The target is a YdhG-like domain-containing protein from Pseudomonadota.

Target sequence: MSDEKIEQLLRDICLNNPELHTVVQSIRALIYSLIPHASERVMYGGLIFADVTPFCGVFAYTSHISLEFSRGCDLQDPHQVLEGKGKIRRHIKIQQAGDIEAKHLKTYLLEAHQNSIEK

Starting minibinder sequence: QSPRERIREIIAELEQLIEELEDLMLQLVDEANGEDAEEIEYHFDRIIESIDDIIDQLEEILAQ

Structure prediction before any mutation:
Amino acid sequence: MSDEKIEQLLRDICLNNPELHTVVQSIRALIYSLIPHASERVMYGGLIFADVTPFCGVFAYTSHISLEFSRGCDLQDPHQVLEGKGKIRRHIKIQQAGDIEAKHLKTYLLEAHQNSIEK
Amino acid sequence: QSPRERIREIIAELEQLIEELEDLMLQLVDEANGEDAEEIEYHFDRIIESIDDIIDQLEEILAQ
Repeated sequence: MSDEKIEQLLRDICLNNPELHTVVQSIRALIYSLIPHASERVMYGGLIFADVTPFCGVFAYTSHISLEFSRGCDLQDPHQVLEGKGKIRRHIKIQQAGDIEAKHLKTYLLEAHQNSIEK
Repeated sequence: QSPRERIREIIAELEQLIEELEDLMLQLVDEANGEDAEEIEYHFDRIIESIDDIIDQLEEILAQ
């Protein structure tokens, strides 16, 4: 699953913010536990995950991580954690490992994946 | 004016700029076709998230 570009991006994240690097790795582990055959590639400085089509992206900033959904407008958002003012795209802002559970990332990842395979 | 007060003003100015960028994004999206609109939203999201990250860093300085 990893390639040279993924490993380099993860090293760069670790050099800039080791705590956020740990959170990125936890998000990656969650995605693979839910969708074991997901593909992962580096694009635009982030990690893009796909099964049939892309279903999410993980982007690390200095002080937070953005879990982005290119068609976030199609998500139900039952926990009201989606952010974004565009017509289509939404994201979840993650600042610490506890946010993974507190913001219900599993729910959103499963729905986004389901939507991506149904067209 | 103290440096801390000026930093608080800068944060407010950045928050206002984010609002303006969101408005401009929506105008550009309305003018674009579907695939161009998605690309415009993507780029604006990255810009806005970067500014929000700068705000977070300034707030950390003020909390010290």

All structures here are computed, so every effect on binding is a prediction rather than a measurement.

## Variant 1

Q: What happens when the binder takes Leu28Ala in helix 1, with Tyr42Leu and Glu60Arg in helix 2?

A: It ranks lower than the starting design, which remains the current lead. Originally, Tyr42 rests against target Tyr44 and Arg89, Glu60 grazes target Ser63, and Leu28 has no consistent target contact. The variant cannot be placed reliably on the target, so contacts do not reveal which substitution is responsible.

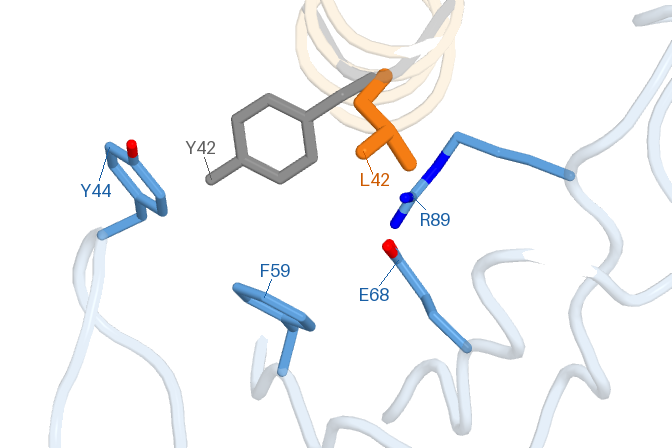
Tyr42Leu overlaid on the earlier pose, with the old side chain gray, the new one orange, and target Tyr44, Phe59, Glu68 and Arg89 blue. Each close-up shows one of several predicted models, with close polar atoms joined by dashes; the text counts only contacts that most of the models share.

## Variant 2

Q: How do two aromatic substitutions in helix 2, Arg46Phe and Asp56Tyr, affect the binder?

A: Predicted affinity falls. In the current lead, Arg46 lies against target Phe59 and hydrogen-bonds to Tyr61 and the Tyr44 backbone, while Asp56 forms a salt bridge with target Lys93. Giving up these polar interactions may be the cost, though the variant's pose is uncertain.

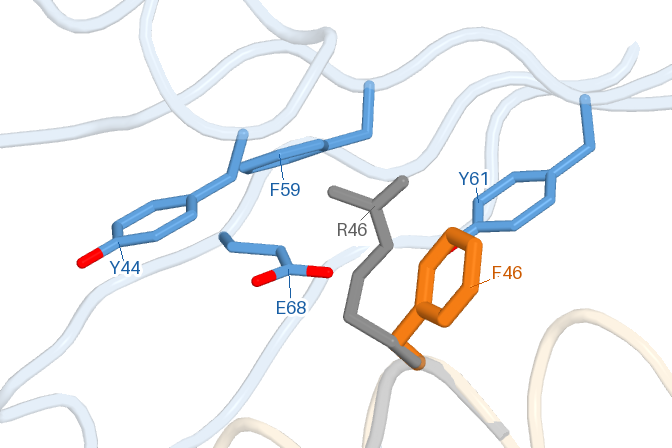
Arg46Phe overlaid on the earlier pose, near target Tyr44, Phe59, Tyr61 and Glu68.

## Variant 3

Q: What comes of combining Tyr42Leu, Asp45Tyr and Glu59Asn in helix 2?

A: This variant is predicted to bind better and becomes the current lead. Leu42 keeps the packing against target Tyr44 and Arg89. Position 45 trades a salt bridge with target Arg89 for packing against His91, and position 59 stays out of steady contact. Elsewhere, binder His43 gains contact with target Tyr44, while Asp53 loses its hold on target His64. An aromatic ring against histidine is a plausible benefit, but no substitution can be credited alone.

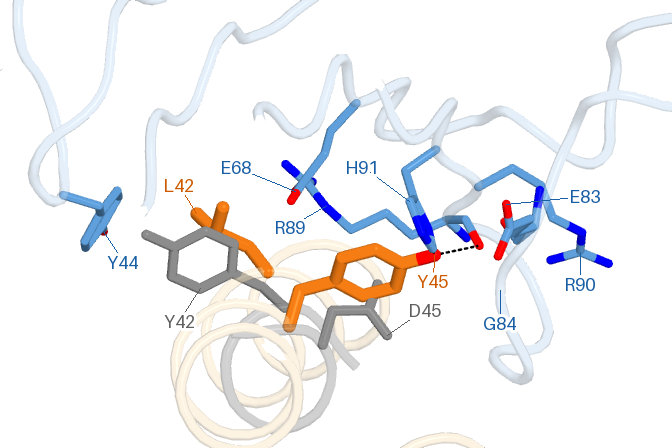
Asp45Tyr and Tyr42Leu, with target residues including Tyr44, Arg89 and His91.

## Variant 4

Q: What does Leu26Asn, in helix 1, do by itself?

A: Predicted affinity rises sharply, making this the current lead. Leucine lay against Gly86 and Lys87 in a target loop. Asparagine keeps the Lys87 contact and adds a hydrogen bond to the backbone of target Lys85. Exposed loop backbone offers polar groups that a hydrocarbon cannot satisfy, which probably explains why a short amide suits this spot.

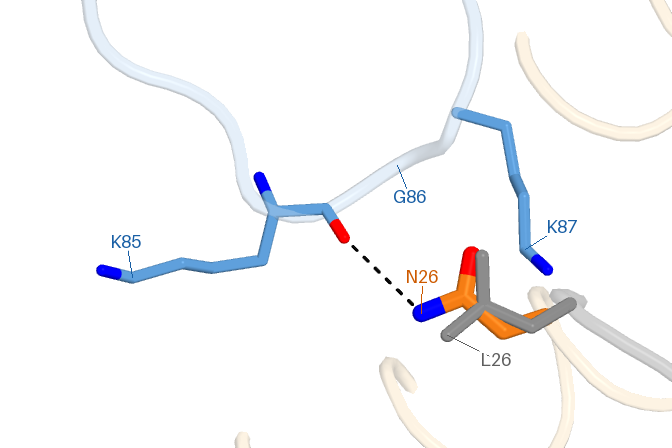
Leu26Asn beside target Lys85, Gly86 and Lys87.

## Variant 5

Q: How does the binder fare with Asn26Glu in helix 1, plus Leu42Phe and His43Phe in helix 2?

A: It is a much poorer predicted binder. Glu26 loses both the hydrogen bond to the target's Lys85 backbone and the contact with Lys87. Both phenylalanines touch target Tyr44, and Phe42 also keeps Arg89 and reaches Phe59. Since that packing survives, position 26 is the likeliest cause, although binder Arg46 also loses its hydrogen bond to target Tyr61.

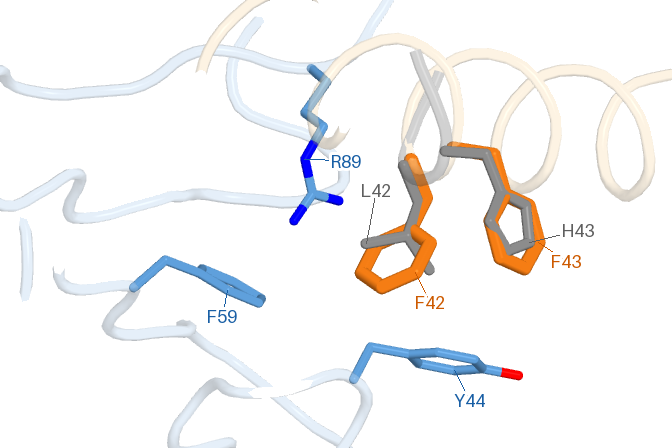
Leu42Phe and His43Phe near target Tyr44, Phe59 and Arg89.

## Variant 6

Q: What is the effect of Asn26Thr, which exchanges one small polar residue for another?

A: The predicted effect is strongly negative. Threonine only brushes target Lys87 and makes no hydrogen bond to the Lys85 backbone. Polarity alone seems insufficient: the hydroxyl sits closer to the helix than asparagine's amide and may not reach the loop.

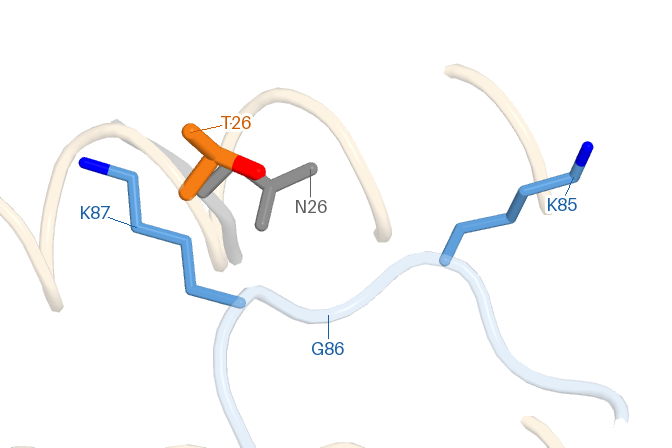
Asn26Thr beside target Lys85, Gly86 and Lys87.

## Variant 7

Q: Where does Glu49Tyr, midway along helix 2, leave the design?

A: It ranks far lower. Glu49 hydrogen-bonds to target His64 and His91 and sits against Tyr61. Tyrosine retains the His91 and Tyr61 contacts and touches target Glu68, but loses the bond to His64. Binder Tyr45 also stops packing against His91. A compact carboxylate appears to bridge the histidines in a way the bulky ring cannot.

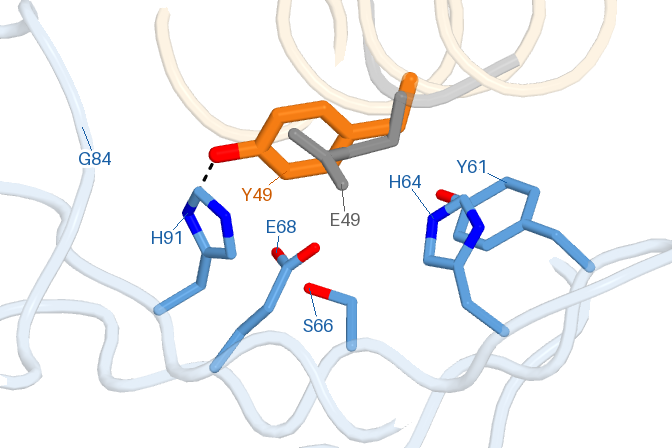
Glu49Tyr among target residues including Tyr61, His64, Glu68 and His91.

## Variant 8

Q: What if Glu19His in helix 1 joins two reversions, Asn26Leu and Tyr45Asp?

A: The variant is predicted to bind much worse. Glu19 has no regular target partner, but Asn26 supplies the bond to the Lys85 backbone. As modeled for this comparison, the current lead's Tyr45 nestles among target Glu68, Arg89, Arg90 and His91, hydrogen-bonding to His91 and the Glu83 and Arg89 backbones. The variant has no dependable pose. Variant 4 suggests that restoring Leu26 accounts for at least part of the drop.

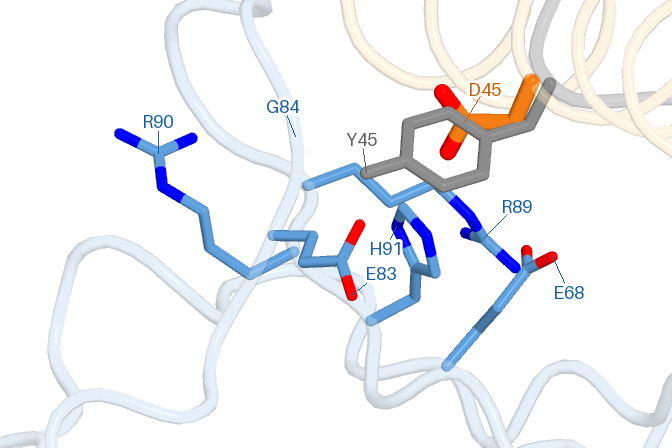
Tyr45Asp overlaid on the earlier pose, with target residues including Glu68, Glu83, Arg89 and His91.

## Variant 9

Q: How do Asn26Gln, Tyr45Leu and Arg46Met act together?

A: Predicted affinity falls steeply. Glutamine lengthens the amide that met the target's Lys85 backbone, and leucine lacks Tyr45's ring and hydroxyl. Methionine cannot reproduce Arg46's hydrogen bond to target Tyr61 or its salt bridge with Glu68 in the current lead. Any of these could matter, and the new pose is too uncertain to separate them.

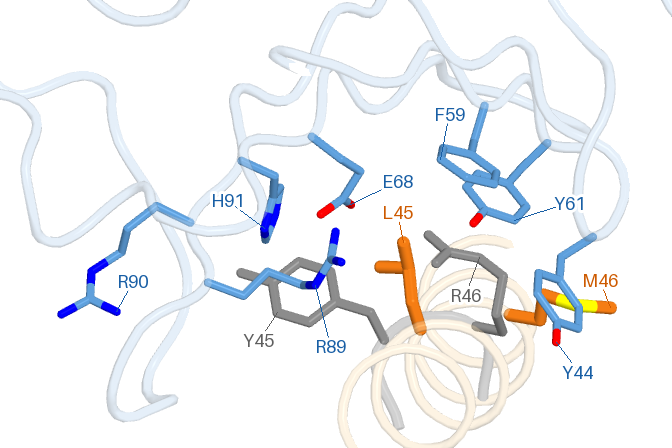
Tyr45Leu and Arg46Met, with target residues including Tyr61, Glu68, Arg89 and His91.

## Variant 10

Q: What follows from Met25Ile in helix 1 and Ala37Glu in helix 2?

A: The pair ranks far lower. Met25 only skims target Lys85 and Gly86, as Ala37 does Ile88, and no reliable pose emerges for the variant. Such light contacts do not explain so large a drop.

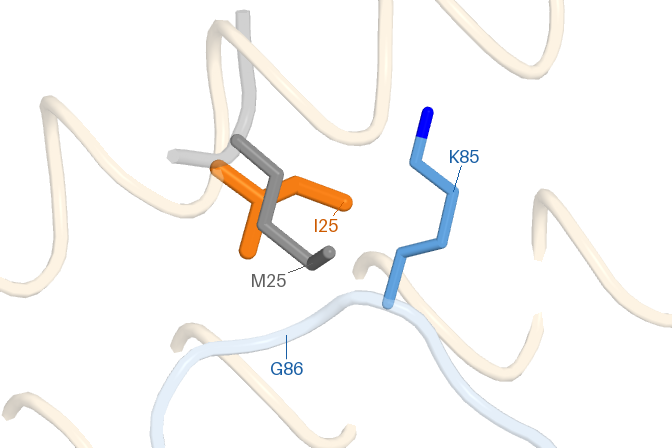
Met25Ile next to target Lys85 and Gly86.

## Variant 11

Q: How does the binder respond to Val29Ala in helix 1, with Ser50Ala and Asp53Arg in helix 2?

A: It becomes a far poorer predicted binder. In the current lead, Asp53 fits against the target loop from Tyr61 to His64, hydrogen-bonding to His64 and the Thr62 and Ser63 backbones. A long, positive arginine is unlikely to fill that role. The alanines also trim Val29, which touches target Lys87, and Ser50, which grazes Tyr61. Without a trustworthy pose, Asp53Arg is only the main suspect.

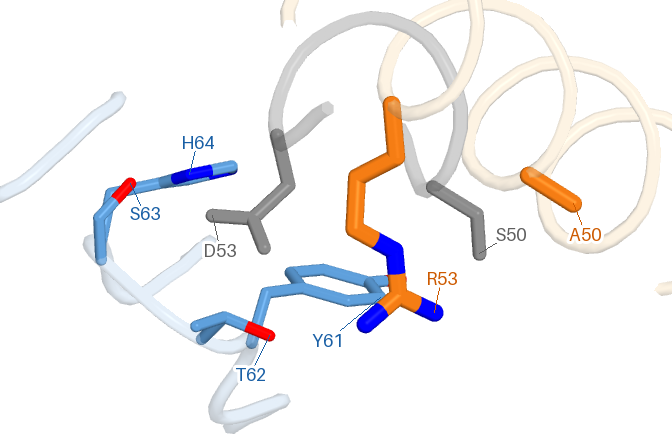
Asp53Arg and Ser50Ala beside target Tyr61, Thr62, Ser63 and His64.

## Variant 12

Q: What do Glu41Asp, Leu42Glu and Tyr45Phe do in helix 2?

A: Their predicted effect is strongly negative. Glu41 hydrogen-bonds to the backbone of target Lys87, Ile88 and Arg89, whereas the shorter Asp41 makes a salt bridge with Arg89 instead. Phe45 keeps much of tyrosine's packing but none of its hydrogen bonds. Glu42 still touches target Tyr44 and Arg89, and binder Glu38 loses target Arg71 and Ile88. The lost backbone bonds may well outweigh the new charge pair.

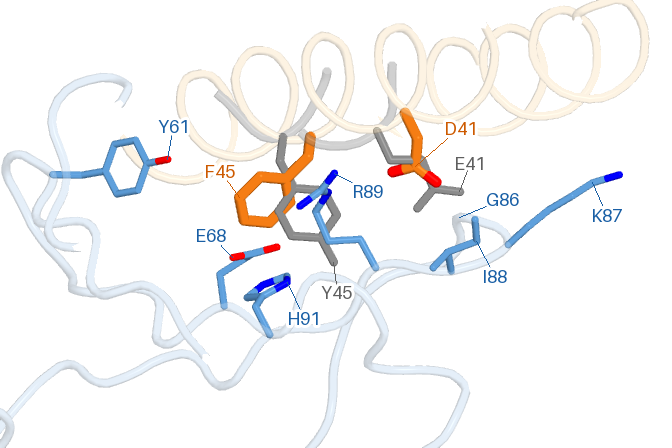
Tyr45Phe and Glu41Asp, with target residues including Lys87, Ile88, Arg89 and His91.

## Variant 13

Q: What results from pairing Leu42Met with Glu49His?

A: This design is predicted to bind much worse. Methionine is a more flexible replacement for the leucine against target Tyr44 and Arg89, and histidine removes the carboxylate linking target His64 and His91. The new contacts are uncertain, but a need for that carboxylate would agree with variant 7.

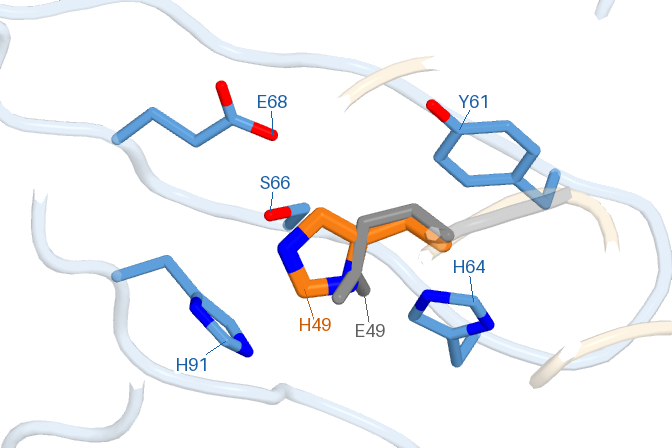
Glu49His overlaid on the earlier pose, with target residues including Tyr61, His64 and His91.

## Variant 14

Q: What happens when Ser50Lys and Glu60Arg add positive charge to helix 2?

A: The variant ranks higher and becomes the current lead. Like the residues they replace, Lys50 lightly touches target Tyr61 and Arg60 hydrogen-bonds to target Ser63. Binder Arg46 loses its bond to Tyr61, and Glu49 comes near the like charge of target Glu68, so the contacts do not explain the gain. Reducing this acidic binder's net negative charge may help.

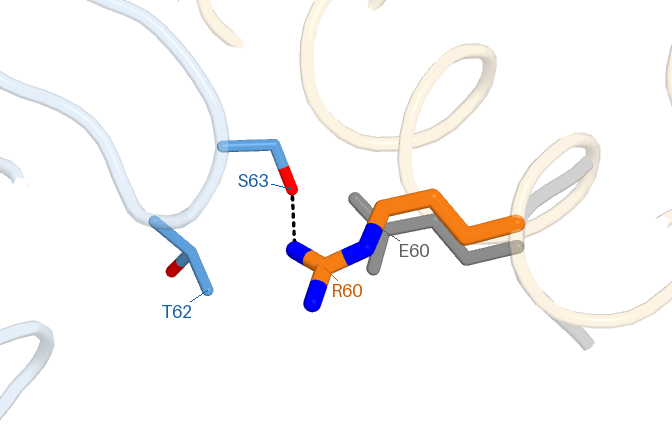
Glu60Arg near target Thr62 and Ser63.

## Variant 15

Q: How does Leu42Glu behave on its own?

A: Predicted affinity falls a long way. Leu42 lies against target Tyr44 and Arg89, but Glu42 holds no lasting target contact, and neighboring binder His43 also loses Tyr44. Despite the arginine's positive charge, this patch seems to favor nonpolar packing over an acidic partner.

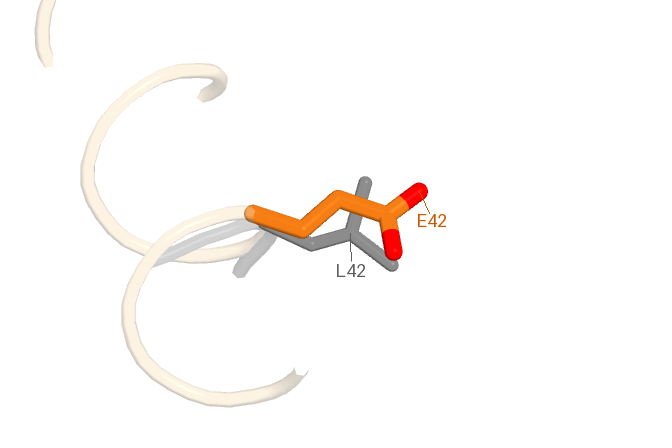
Leu42Glu with the old binder overlaid on the new pose, and no target residue near enough to draw.

## Variant 16

Q: What is the outcome of Asn26Tyr in helix 1, with Glu38Met and Leu42Phe in helix 2?

A: The design ranks far below the current lead. Tyrosine replaces the small amide bonded to the target's Lys85 backbone, methionine cannot keep Glu38's salt bridge with target Arg71, and phenylalanine adds bulk beside target Tyr44. The variant's placement is unresolved, though losing Asn26 is a likely contributor, given variant 6.

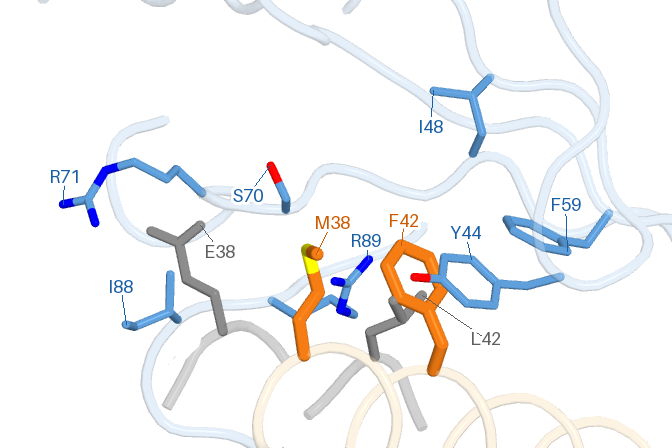
Leu42Phe and Glu38Met, with target residues including Tyr44, Arg71, Ile88 and Arg89.

## What the predictions favor

The best design is variant 14, which is predicted to bind far better than the start. It carries Leu26Asn, Tyr42Leu, Asp45Tyr, Ser50Lys, Glu59Asn and Glu60Arg.

Final sequence: QSPRERIREIIAELEQLIEELEDLMNQLVDEANGEDAEEIELHFYRIIEKIDDIIDQLNRILAQ

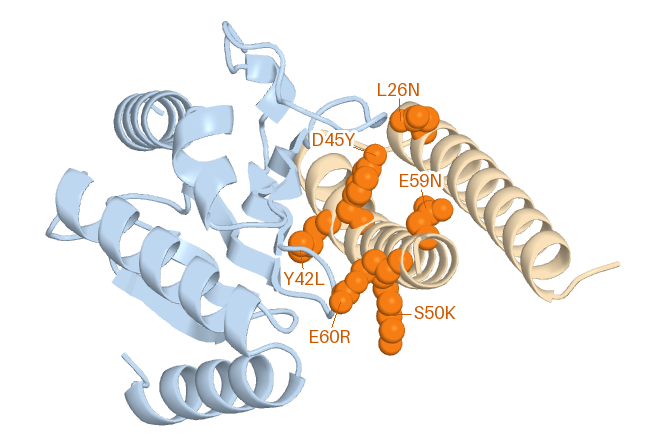
The final complex, with the target pale blue, the binder pale orange, and side chains that differ from the start as orange spheres.

The predictions favor polar side chains of suitable length meeting the backbone of the target's loops. Binder Asn26, at target Lys85, is the clearest case. Glu41 plays a similar part at target Lys87 to Arg89, as does Asp53 at Thr62 to His64, though neither is varied alone.

Between these loops, the models favor nonpolar Leu42 against target Tyr44 and Arg89, and the Glu49 carboxylate between target His64 and His91. Binder Tyr45 offers both a ring and a hydroxyl, but its partners shift between models, ending as Arg89 and the Lys85 backbone. Around this center, binder Asp30 pairs with target Lys87, Glu38 with Arg71, and Asp52 and Asp56 with Lys93. Lys50 and Arg60 are supported only as a pair.

The predictions argue most directly against leucine or threonine at binder position 26, an acid at 42 and a bulky ring at 49. More tentatively, they discourage shortening Glu41, reversing the charge of Asp53 or making Arg46 nonpolar.